Researcher: The binder covers a face of strands, bordered by acidic loops, on DUF3168 from Gemmataceae, possibly one domain of a larger protein.

Target sequence: MASIQEELRAALGADPALTTLVGDRIYPGEIPDDEDPTPWLYYAVPESVPFEALDSPTDVRSEVEFHSLADTYATAKAVIDAVLRVVEGYRGDVLRSAFWDGTSEETTEDGYHHVVRMTVWWVKS

Starting minibinder sequence: MERFRRLSPEQKKRFLRQAIFLGERTREELLRAIDEGDLDKQEEVVNKRPMIKILFEYHLRRFQ

Co-folded model of the target and the binder:
């Protein structure tokens, strides 16, 4: 049985439009210490709230942040748009639903940083 | 990076515990530079990777 991180990674990595943009650079949790070829996609789960029940699986509500980092606005946006398309409708063995909470876009001297925040419901076995 | 420079060593270490996006080698390099009091090295480690710098500053603005 896959974790939500594993289900998300597999779903994102299976999308042709997204992988054309970022290749294998889809990083759950931690970014490798290697080179920084752009664009890349990073995501993390900063908060999870369990809804415990006796003798049954626990439902969990998690906040997931998806970070698109790229050298151009168009690429940063295309990555985030693909993330939303893939994740918002995704249903799997563990991950039950995902809801868009909002998007922020930032331009810095170092590049473009777009963040999508989503609420994800999943079942802990 | 100017906000990070003004943090105490204890605050810097607390921030690094929250900065889960950092790889192990980068985290260790920063911790060593903090222990040595080498402010220039701390900034060099972050600034040499522009996309890490973006994430670092994003989380730093939200740090308490």

Modeller: Every structure and binding effect here is a prediction, and none is a measurement. One binder helix lies across the strands, while the binder's Phe21 to Thr26 stretch meets the target loop carrying Ile31 and Asp33.

Researcher: Each step mutates the working design, the best binder so far. Predicted gain, loss or no change from R49N, M51P and Y58S?

Modeller: A large predicted loss, with no reliable placement on the target. The binder's Arg49 hydrogen-bonded to target Pro32, Met51 rested against target Trp40 and Leu69, and Tyr58 against target His67. Proline may also distort the helix, but the three effects cannot be separated.

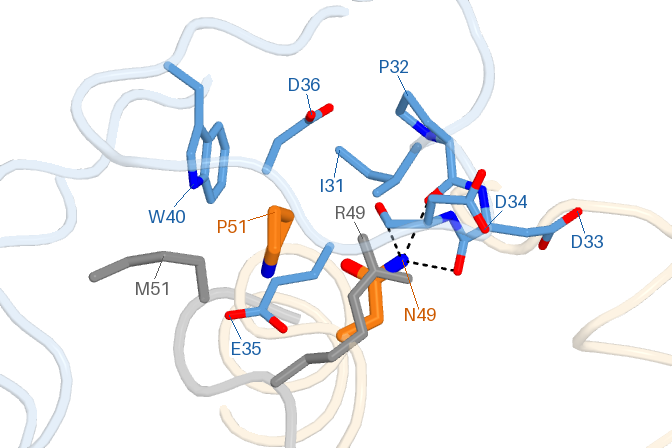
R49N and M51P near target Pro32, Asp33 and Trp40, with old side chains gray, new ones orange and target residues blue. In every panel, a dashed line is a polar contact in that particular model; some don't hold up in repeat predictions, and the text doesn't count them.

Researcher: Is the I54K variant expected to bind less or more avidly than the working design?

Modeller: Far less avidly, and its position becomes uncertain. The binder's Ile54 nestled against target Leu69, Gly111 and His113. Burying a charge there is probably too costly, even with target Asp110 nearby.

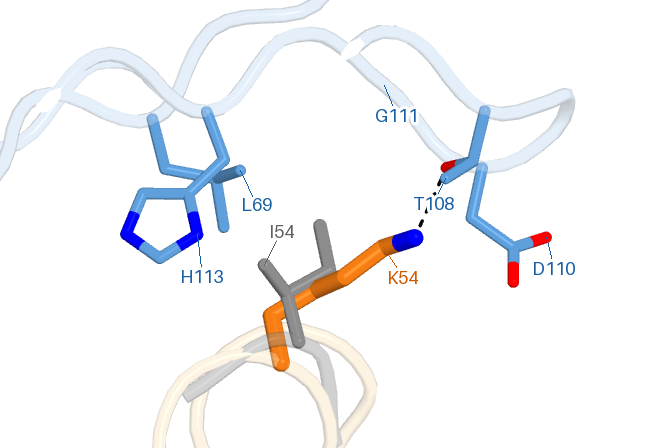
I54K beside target Leu69, Asp110 and His113.

Researcher: Say whether E24F, R49M and I54R together hurt or help predicted binding.

Modeller: They hurt badly, leaving no dependable complex. The binder's Glu24 and Arg49 both hydrogen-bonded to the acidic loop. Position 54 again receives a charge, which could be enough to explain the loss.

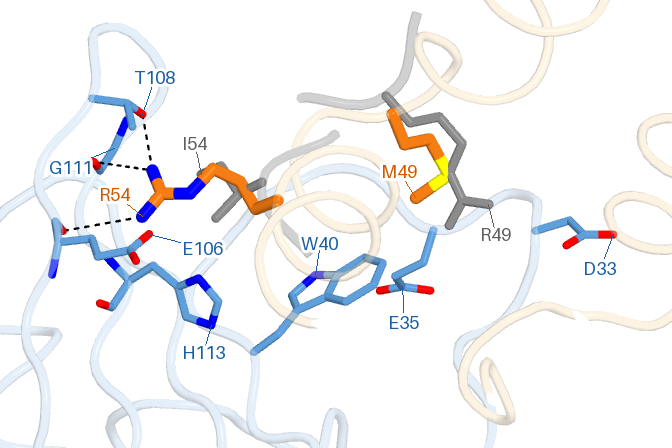
I54R and R49M near target Asp33, Trp40 and His113.

Researcher: Claim: R49K, K53E and R61Q make a better predicted binder. Agree or disagree?

Modeller: Disagree; it is predicted to bind much worse. The binder's Lys49 still hydrogen-bonds to the loop, but Glu53 replaces salt bridges to target Glu109 and Asp110 with like charges side by side. Gln61 loses the bridge to target Glu106. Removing positive charge probably suits this acidic rim poorly.

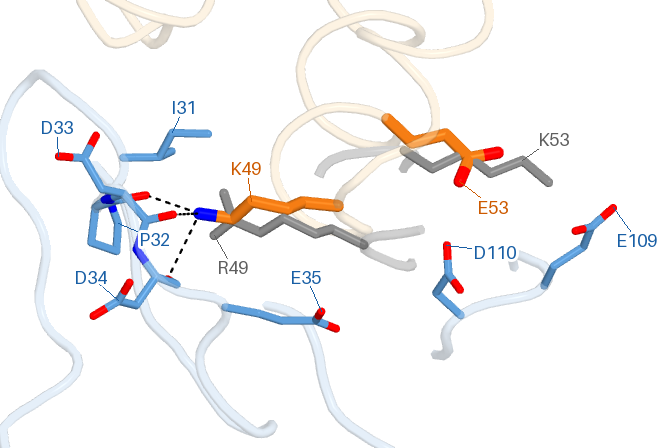
R49K and K53E near target Pro32, Asp33, Glu109 and Asp110.

Researcher: Are P50N, M51Q and I54F predicted to strengthen or weaken binding?

Modeller: To weaken it greatly, with no trustworthy arrangement. The binder's Pro50 leaned on target Asp110, while Met51 and Ile54 shared target Leu69. Glutamine adds polarity and phenylalanine adds bulk, and either might upset that fit.

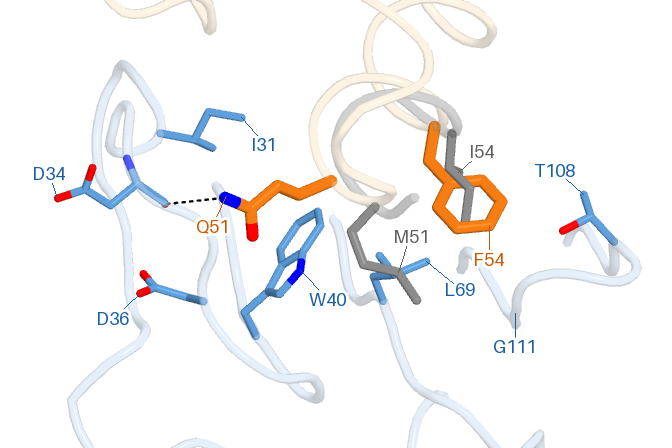
M51Q and I54F near target Trp40, Leu69 and Gly111.

Researcher: With I20Y, Y58R and R61D, does the modelled binder hold on as well as before?

Modeller: No, far less well. Its Tyr20 settles against target Ala44, but Arg58 keeps only target His67, losing His113, Val115 and a hydrogen bond to Arg117. The binder's Asp61 cannot bridge to target Glu106, another plausible cost.

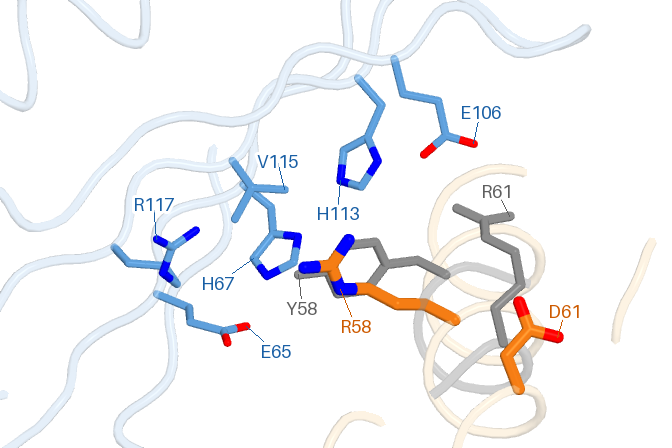
Y58R and R61D near target His67, Glu106 and Arg117.

Researcher: Predicted gain, loss or no change from Q11E, F21K and E24K?

Modeller: A predicted gain, so all three enter the working design. The binder's Lys21 trades contact with target Tyr42 for Glu30 and keeps its backbone hydrogen bond to Ile31. Binder Gly23 adds another to Ile31. Lys24 loses its backbone bond to target Asp33, and Glu11 makes no lasting contact. Extra positive charge near the acidic loop may help, though no mutation is isolated.

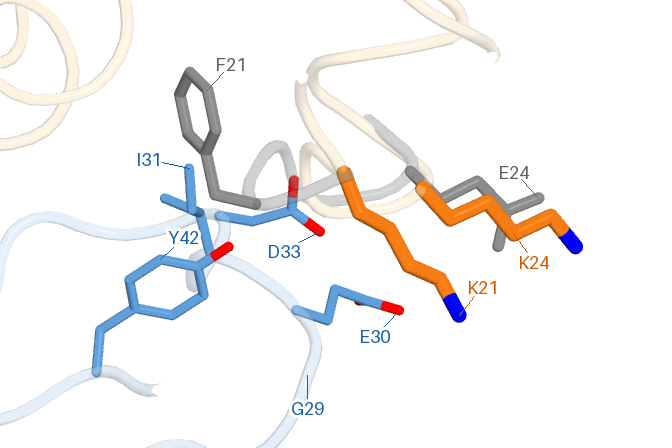
F21K and E24K near target Glu30, Ile31, Asp33 and Tyr42.

Researcher: With L22H, I52V and Y58F, is modelled binding less or more avid?

Modeller: Less avid. The binder's His22 only grazes the loop, as leucine did, and Phe58 keeps tyrosine's neighbours. The shorter Val52 nearly loses target Ile31, and binder Arg25 loses a salt bridge to target Asp33. Either could contribute.

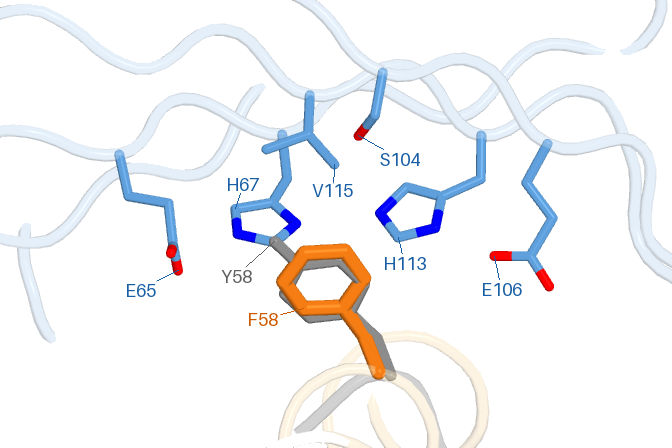
Y58F beside target His67, His113 and Val115.

Researcher: Say whether I20P hurts or helps predicted binding.

Modeller: It hurts. The binder's loop residue 20 exchanges contact with target Ile31 for Tyr42. Losing Ile31 may matter, or proline may constrain the loop awkwardly in this design.

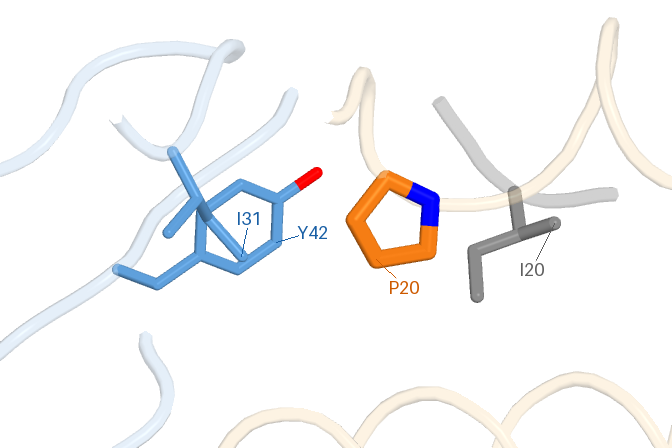
I20P beside target Ile31 and Tyr42.

Researcher: Claim: K21A, R25Y and M51L improve predicted binding. Agree or disagree?

Modeller: Disagree; it comes out far worse. The binder's Ala21 loses its backbone bond to target Ile31, and Tyr25 gives up arginine's salt bridges to target Asp33 and Asp34. Binder Leu51 keeps target Trp40 but loses Leu69. Gly23 and Thr26 of the binder also lose backbone bonds, suggesting a loosened grip on the loop.

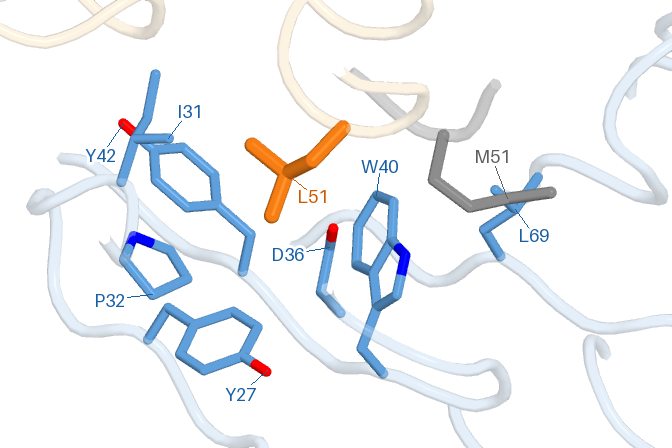
M51L near target Tyr27, Ile31, Trp40 and Leu69.

Researcher: Is V45I predicted to strengthen or weaken binding?

Modeller: To strengthen it, and it is carried forward. Neither side chain at this helical binder position touches the target steadily, so contacts don't explain the gain. The extra methylene might stabilize the binder itself.

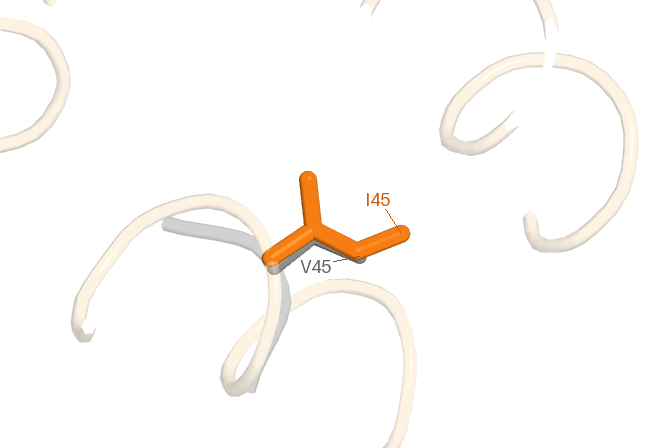
V45I, with no target residue close enough to be drawn.

Researcher: With R25K, R49N and L55S, is the binder expected to hold on as well?

Modeller: No, much less well. Its Lys25 merely brushes target Asp33, losing both salt bridges, while Asn49 retains some backbone bonds to the loop. Ser55 hydrogen-bonds to target Tyr42, probably a poor substitute for leucine's snug fit against target Ile31, Tyr42 and His67.

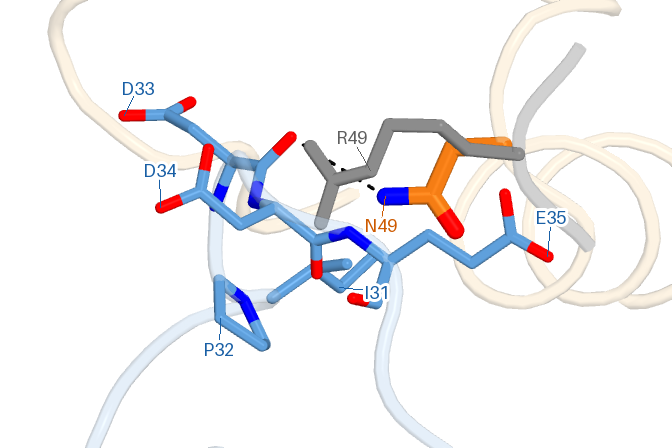
R49N beside target Pro32, Asp33, Asp34 and Glu35.

Researcher: Predicted gain, loss or no change from Y58D?

Modeller: Essentially no predicted change, so the working design stays. The binder's Asp58 keeps target His67, loses His113 and Val115, and sits near the like-charged Glu65. Binder Arg62 gains a salt bridge to that glutamate, while Arg25 and Arg61 each lose one. The aromatic ring appears dispensable.

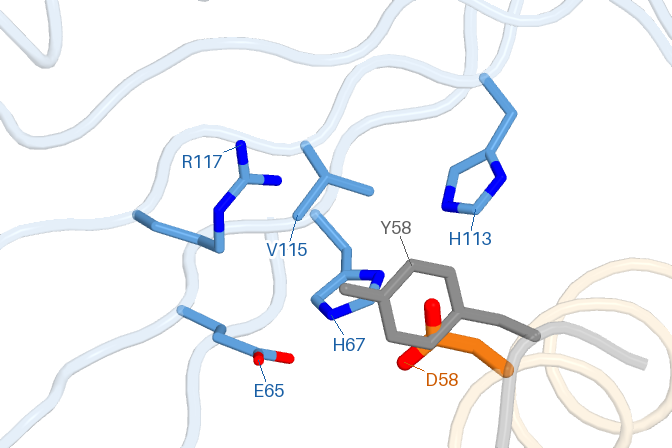
Y58D beside target Glu65, His67 and His113.

Researcher: Is the variant with L7M, I20P and Y58D expected to bind less or more avidly?

Modeller: More avidly, and it becomes the working design. The binder's Pro20 now touches both target Ile31 and Tyr42, and Asp58 reaches both target His67 and His113. Binder Arg62 again bridges to target Glu65, while Met7 has no stable contact. Neither I20P nor Y58D helped alone, so the combination or the surrounding sequence, now including Ile45, seems to matter.

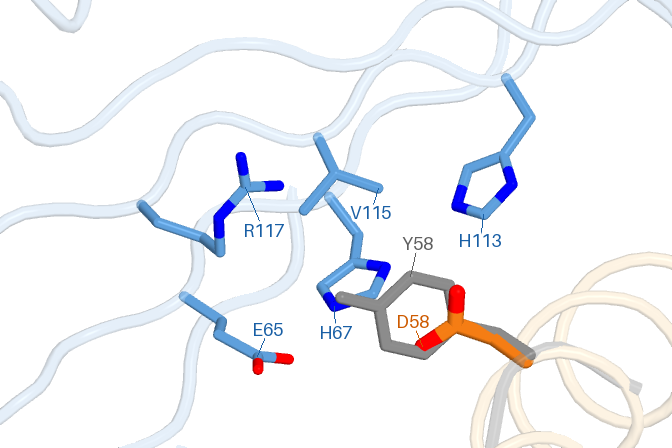
Y58D near target Glu65, His67, His113 and Val115.

Researcher: Say whether G23L hurts or helps predicted binding.

Modeller: It hurts severely, and no convincing bound position remains. The binder's Gly23 paired backbone to backbone with target Ile31. Leucine may crowd that close approach or resist a loop shape that glycine adopts easily.

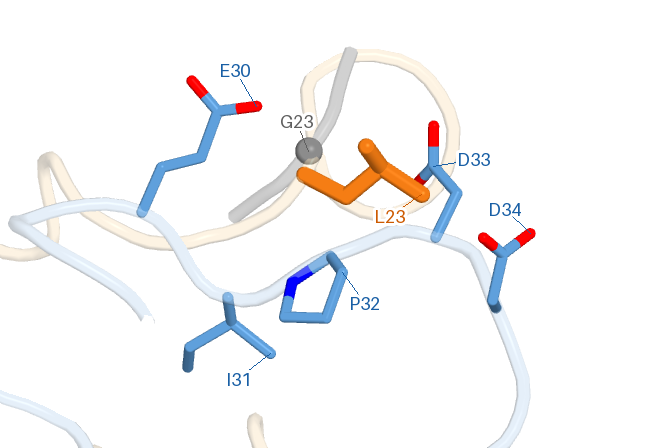
G23L laid onto the earlier design's pose, beside target Glu30, Ile31 and Pro32.

Researcher: Claim: P20F, P50H and R61K give a better predicted binder. Agree or disagree?

Modeller: Disagree; it is far worse, with its placement unresolved. The binder's prolines sat against target Ile31, Tyr42 and Asp110, where larger rings may not fit. Lys61 keeps the charge that paired with target Glu106, but has shorter reach.

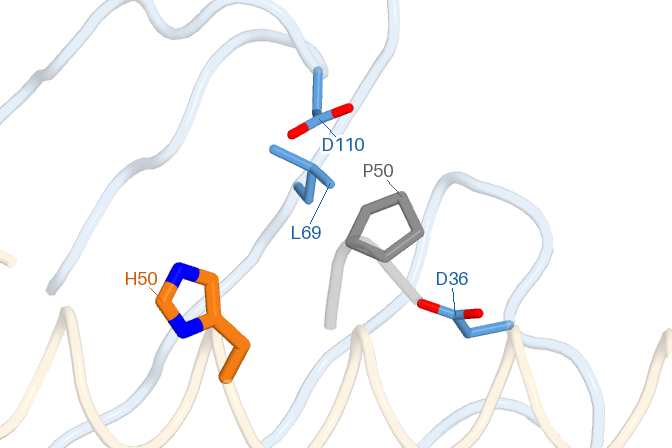
P50H laid onto the earlier design's pose, near target Asp36, Leu69 and Asp110.

Researcher: Are K21S, R49S and L55H predicted to strengthen or weaken binding?

Modeller: To weaken it sharply, leaving the complex ill defined. Serines remove the binder's positive charges beside target Glu30 and Asp36, and histidine brings polarity to Leu55's place against target Ile31 and Tyr42. Any of these could be responsible.

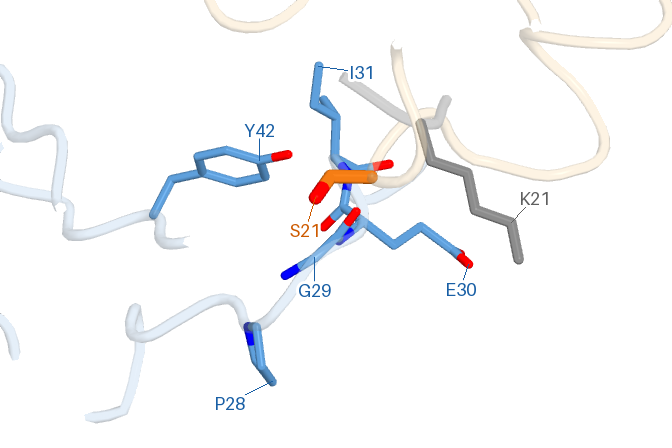
K21S laid onto the earlier design's pose, near target Glu30, Ile31 and Tyr42.

Researcher: With P20K, L55T and R61L, does the modelled binder hold on as well as before?

Modeller: No, far less well, and no credible docking emerges. The binder's Pro20 and Leu55 both covered target Ile31 and Tyr42, a patch that probably suits lysine and threonine poorly. Leu61 cannot form the salt bridge to target Glu106.

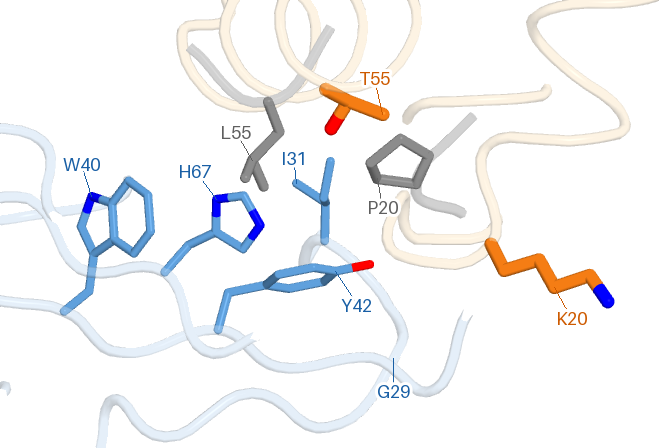
L55T and P20K laid onto the earlier design's pose, near target Ile31, Tyr42 and His67.

Researcher: Which design is best overall?

Modeller: The one carrying L7M, Q11E, I20P, F21K, E24K, V45I and Y58D. It is predicted to bind far better than the start, with a confidently modelled interface.

Final sequence: MERFRRMSPEEKKRFLRQAPKLGKRTREELLRAIDEGDLDKQEEIVNKRPMIKILFEDHLRRFQ

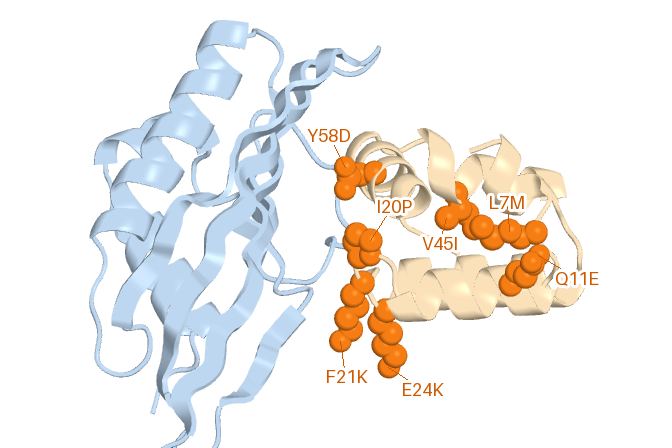
The final complex, with the target pale blue, the binder pale orange and side chains that differ from the start as orange spheres.

Researcher: What does this target want from a binder?

Modeller: The predictions favor a nonpolar centre, with the binder's Met51, Ile54 and Leu55 covering target Ile31, Trp40, Tyr42 and Leu69, flanked by compact Pro20 and Pro50. They favor backbone pairing with target Ile31 through binder Lys21 and Gly23, and hydrogen bonds to target Asp33 from binder Arg25 and Thr26.

Around the rim, they favor positive binder side chains: Arg49 for target Asp36, Lys53 for Glu109 and Asp110, Arg61 for Glu106, and Arg62 for Glu65. Binder position 58 accepts tyrosine or aspartate, and isoleucine is preferred to valine at 45.

The clearest things to avoid, from single mutations, are lysine at binder position 54 and leucine at 23. Making the centre polar or stripping positive charge from the rim also looks unfavorable, though that evidence comes mostly from grouped mutations.